Student: The target is the mitochondrial inner membrane protease atp23 from Schizosaccharomyces pombe.

Target sequence: MSEDPQSWSKERKNCERVKRALMSQSPVIIFLKTALDRLNCNIEAKDISCQPCDAQSTGGYIPGKGIVLCENRLYTKKMAENTIAHEMIHMFDDHRFEVDWNNLRHQACSEIRASSMSGECRWTKELRFGNIKTFRKHHQECVKRRATISVQGNPNCKSKEQAEAIVEEVFNSCFNDFRPFEKIY

Starting nanobody sequence: EVQLVESGGGLVQPGRSLTLSCAASGFTVSNSWSGWYRQAPGKQRELVAAIKGDSTDYADSVKGRFTISRDNAKNSIYLQMNSLRPEDTALYYCAAFGFSTLFMYWGQGTQVTVSS

Tutor: All the structures and binding outcomes here are computed predictions, not measurements.

Student: What does the binder mutation F99->H do?

Tutor: F99, in CDR3, lies against target Q51 and V68 and makes a backbone hydrogen bond with D54. Predicted binding is weaker. Histidine only grazes the target, and binder F97 and L102 also lose contacts, so the smaller, more polar ring probably seats the loop less well.

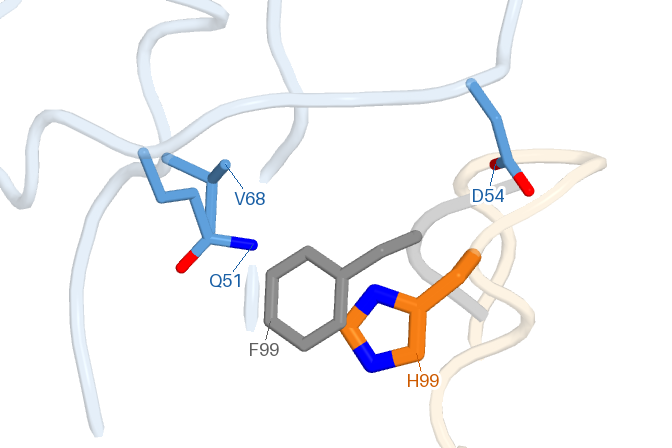
Binder F99->H near target Q51, D54 and V68, with the old side chain gray, the new one orange and target residues blue. The close-ups each come from a single predicted structure, whose polar contacts are dashed; the text follows the consensus of the predictions, so the two can differ.

Student: What about L102->S + F103->N?

Tutor: In CDR3, L102 touches target C53, A55, S57, G59 and C70, while F103 covers target S150, G153 and N154. The modelled interaction gets weaker. Serine hydrogen-bonds to target S57 and G59, and asparagine to Q107 and S150, but binder F99 loses its backbone bond. The new bonds may not repay the cost of taking polar groups out of water.

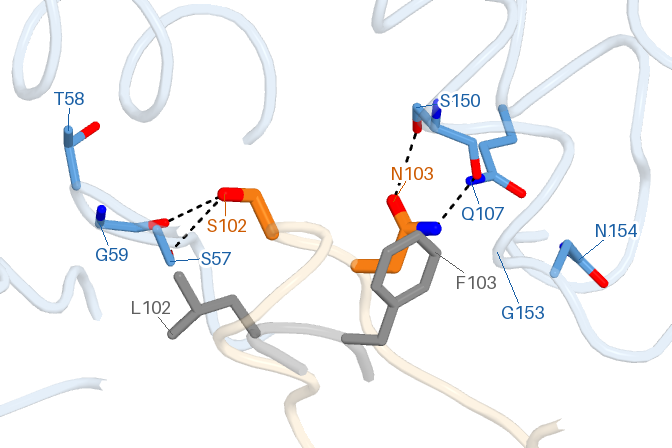
L102->S + F103->N with target S57, G59, Q107 and S150.

Student: And V29->I + M104->K?

Tutor: V29, in CDR1, has no lasting contact, and M104, in CDR3, rests on target I62 and P63. This mutant is expected to be a much weaker binder, and it has no reliable placement. A charge against that nonpolar patch is a plausible cause, though neither mutation is tested alone.

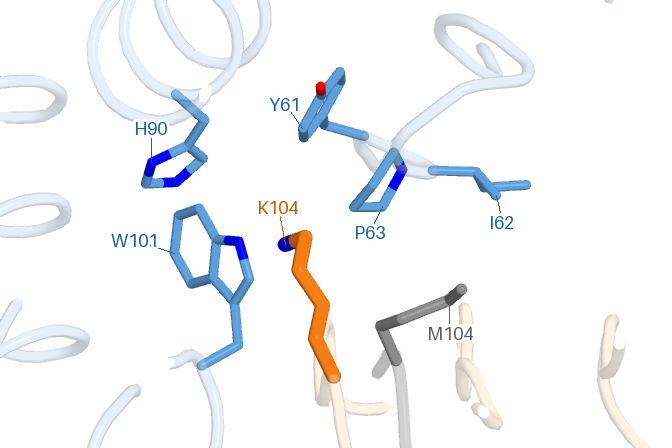
M104->K with target Y61, I62 and P63.

Student: How does T101->W + F103->Q fare?

Tutor: Binder T101 brushes target A55, and F103 lies on the target's S150 patch. The pair is predicted to be harmless but no improvement, so the parent sequence stays. Tryptophan still only brushes A55. Glutamine touches target G153 and bonds to the S150 backbone, perhaps making up for the lost ring.

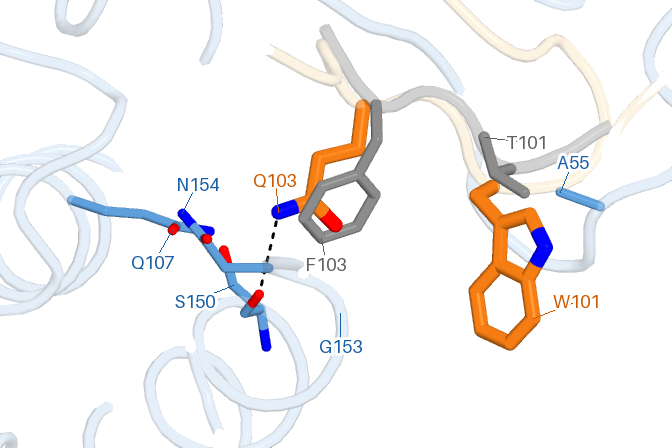
T101->W + F103->Q with target A55, S150 and G153.

Student: What happens with W33->Y + F97->M?

Tutor: W33, in CDR1, leans on target I62 and K65, and F97, in CDR3, on target G60, I62 and V68. Predicted binding is far weaker. Tyrosine keeps the old contacts and adds target S49 and V68, but methionine retains only I62, and binder F99 loses its hold. The original rings may brace this region together.

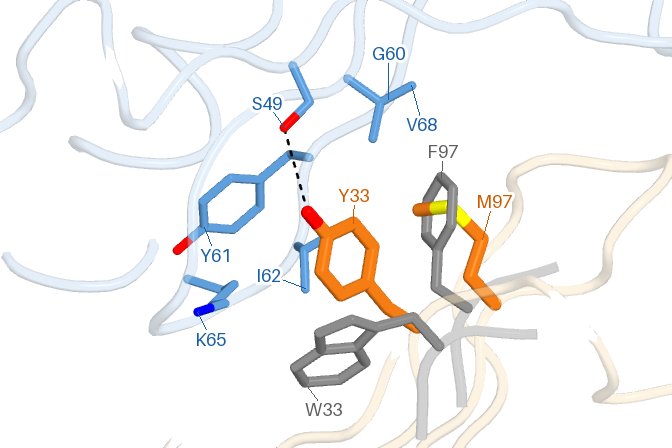
W33->Y + F97->M with target S49, I62, K65 and V68.

Student: And W33->L + F99->W?

Tutor: The old rings meet target I62 and K65, and Q51 and V68, respectively. The modelled interaction gets much weaker. Both replacements reach those same residues, yet the backbone bond to target D54 disappears and binder F97, L102 and M104 lose contacts. Altered shapes probably disturb the neighbours' fit.

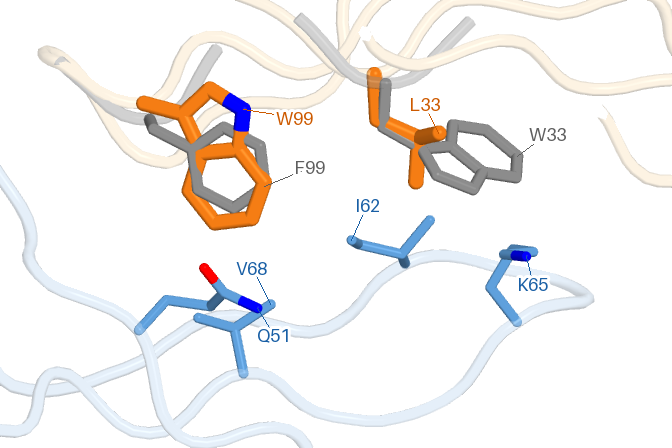
W33->L + F99->W with target Q51, I62, K65 and V68.

Student: What does F97->S + Y105->L give?

Tutor: Binder F97 sits on the target strands around I62 and V68, and Y105, in CDR3, on target P155. The pair is predicted to be very harmful, leaving no dependable bound arrangement. Losing aromatic surface at both sites may be why, but their shares cannot be separated.

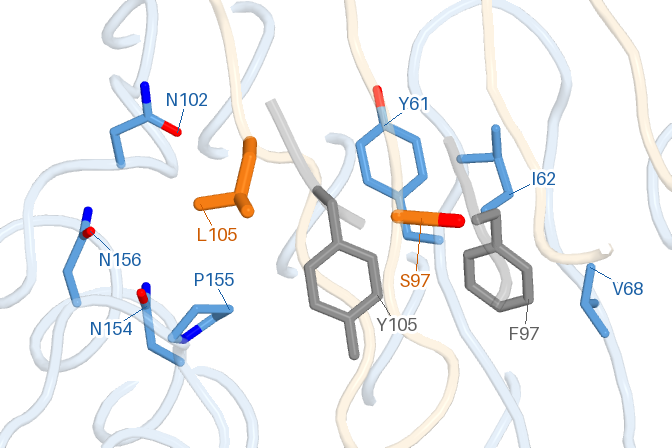
F97->S + Y105->L with target I62, V68 and P155.

Student: How about F99->K + F103->Y?

Tutor: These phenylalanines meet the target around Q51 and S150, respectively. Predicted binding is about the same, and neither mutation is kept. Lysine skims target P52 through A55, while tyrosine contacts S150 and G153 and bonds to the S150 backbone. A gain might offset a loss, but binder F99 is evidently replaceable in this combination.

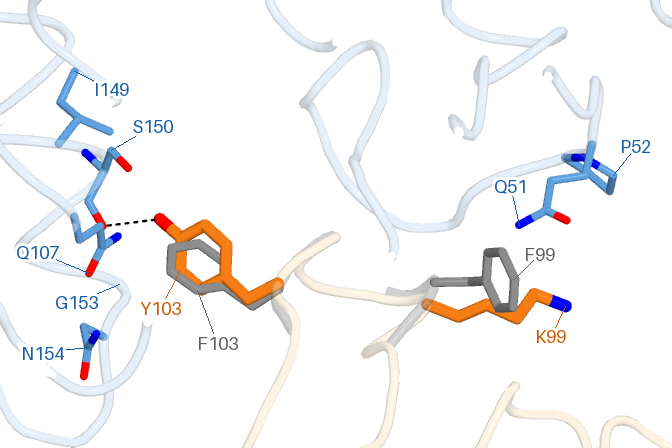
F99->K + F103->Y with target Q51, P52, S150 and G153.

Student: And F99->I + S100->I?

Tutor: Binder F99 engages target Q51, D54 and V68, while its neighbour S100 lightly touches target D54 and A55. A far weaker binder is expected. Binder I99 shifts to target C53 and D54 without the backbone bond, and I100 adds little. Binder F103 also leaves target S150 and G153, suggesting that adjacent branched side chains distort the loop.

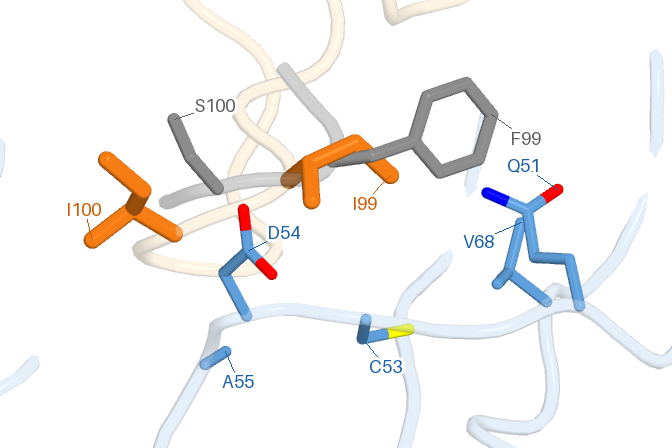
F99->I + S100->I with target Q51, C53, D54 and A55.

Student: What comes of F97->I + L102->Q?

Tutor: Binder F97 covers target G60, I62 and V68, and L102 occupies the site by target C53 and C70. Predicted binding is much weaker. With no trustworthy placement, new contacts cannot explain it, though the lost ring and the added polar group could both contribute.

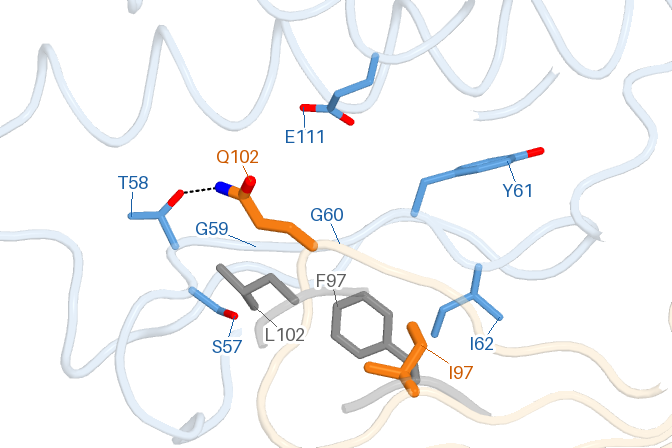
F97->I + L102->Q, with the old binder laid onto the new pose, near target S57, G59 and I62.

Student: What about L102->A + F103->N?

Tutor: The leucine again starts by target C53 and C70, and the phenylalanine on S150, G153 and N154. The modelled interaction gets stronger, and this becomes the parent sequence. Alanine only grazes its site and asparagine has no stable contact. Binder R45 gains a salt bridge to target D100, while binder Y105 leaves target P155. These contacts hardly explain the gain. However, the earlier serine mutant also carries N103, so the predictions prefer alanine to serine here, possibly because it buries no hydroxyl.

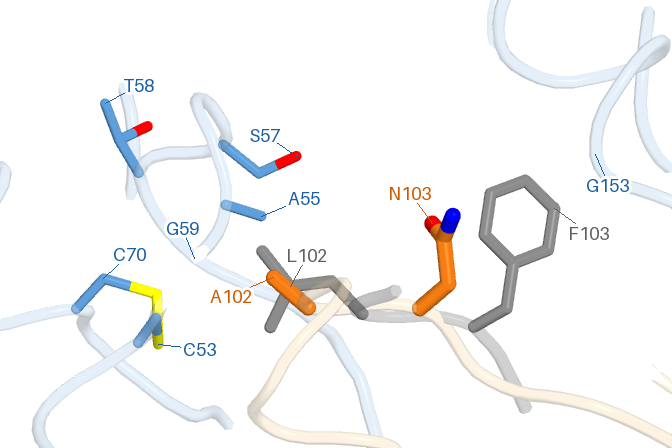
L102->A + F103->N with target C53, G59, C70 and G153.

Student: From that parent sequence, what does N103->R do?

Tutor: Binder N103 has no lasting partner. The mutation is predicted to be helpful and is carried forward. Arginine lies along target S150 and G153 and bonds to the S150 backbone, so its length probably supplies both packing and reach. Binder Y105 regains target P155, and binder R45 switches its salt bridge to target D94.

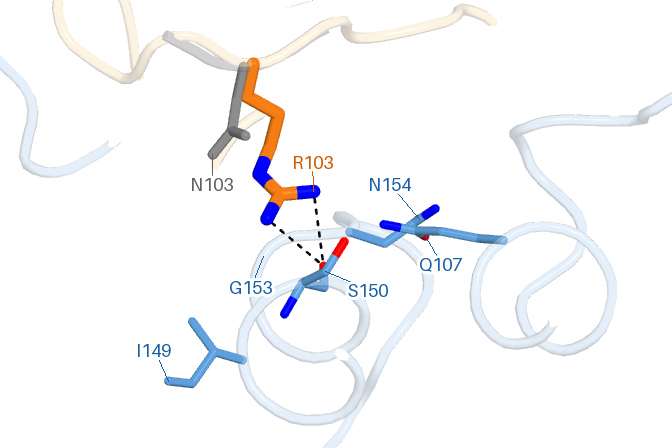
N103->R with target I149, S150 and G153.

Student: And W33->F + A102->F?

Tutor: Binder W33 rests on target I62 and K65, and A102 just reaches target A55, S57, G59 and C70. Predicted binding is weaker. Binder F33 keeps those partners and F102 spreads widely, reaching target V68, but binder F97 loses V68 and F99 loses target Q51. The bulky F102 may displace its neighbours, or the smaller F33 may support them less.

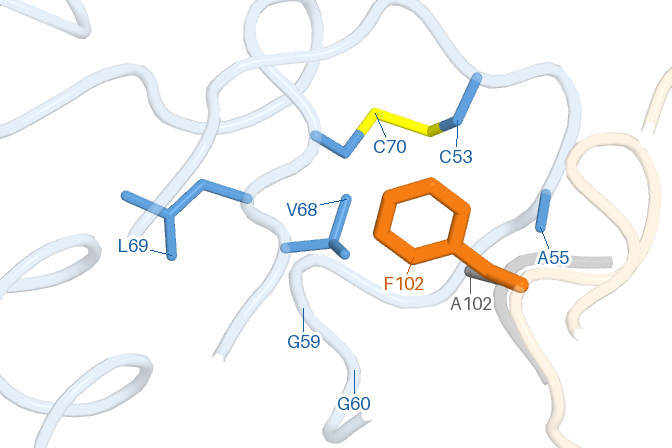
A102->F with target C53, G59, V68 and C70.

Student: How does W33->A + F97->W turn out?

Tutor: Both original rings press against target I62. The modelled interaction gets far weaker, and the binder's position is uncertain. Enlarging one ring apparently cannot compensate for removing the other.

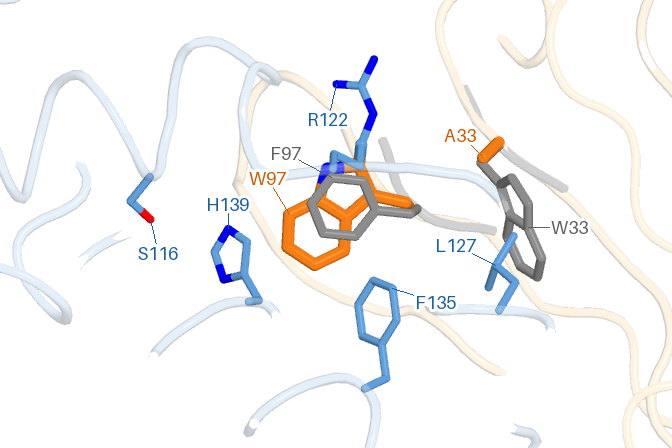
W33->A + F97->W, with the old binder laid onto the new pose, near target R122, L127 and F135.

Student: What does K52->E + G98->T do?

Tutor: K52, in CDR2, hydrogen-bonds to target Q51, and G98, in CDR3, has no persistent contact. This mutant is expected to be a stronger binder and becomes the parent sequence. Glutamate only brushes target Q51 and K65, threonine finds no steady partner, and binder Q44 gains a bond to the target H95 backbone. The contacts leave the cause unclear: glutamate may suit the positive K65, or threonine may stiffen the loop.

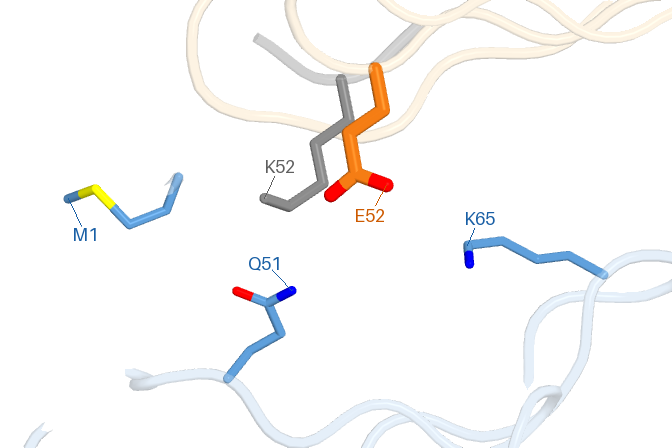
K52->E with target Q51 and K65.

Student: Which design comes out best overall?

Tutor: The one carrying K52->E + G98->T + L102->A + F103->R, whose predicted binding is far stronger than the starting nanobody's, with a confidently modelled interface.

Final sequence: EVQLVESGGGLVQPGRSLTLSCAASGFTVSNSWSGWYRQAPGKQRELVAAIEGDSTDYADSVKGRFTISRDNAKNSIYLQMNSLRPEDTALYYCAAFTFSTARMYWGQGTQVTVSS

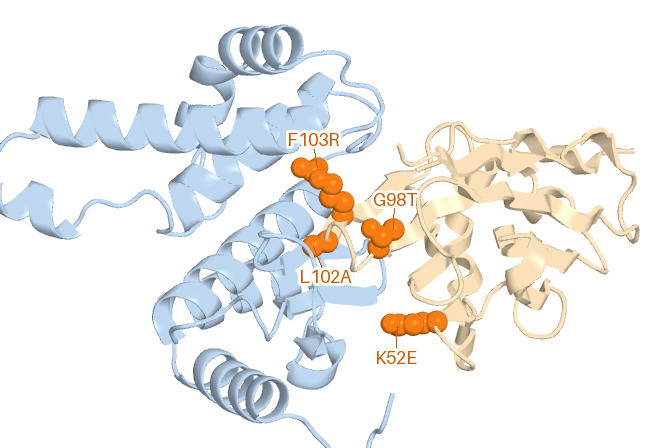
The final complex, with the target pale blue, the binder pale orange and side chains that differ from the start as orange spheres.

Student: So what does this target want from a binder?

Tutor: The predictions favor aromatic and nonpolar side chains, binder W33, F97 and M104, around target I62, with binder F99 reaching target Q51, D54 and V68. Binder Y105 covers target P155. In the unmutated framework, Y37 and W106 hold target P63, and R45 pairs with target D94.

They also favor a small alanine at binder position 102, a long hydrogen-bond donor, arginine, at 103 for the target backbone at I149 and S150, and binder E52 and T98 as a pair. They argue against serine at 102 and histidine at 99. Every mutant replacing W33, F97 or M104 has weaker predicted binding, so those are best left alone, although each is only changed alongside another mutation.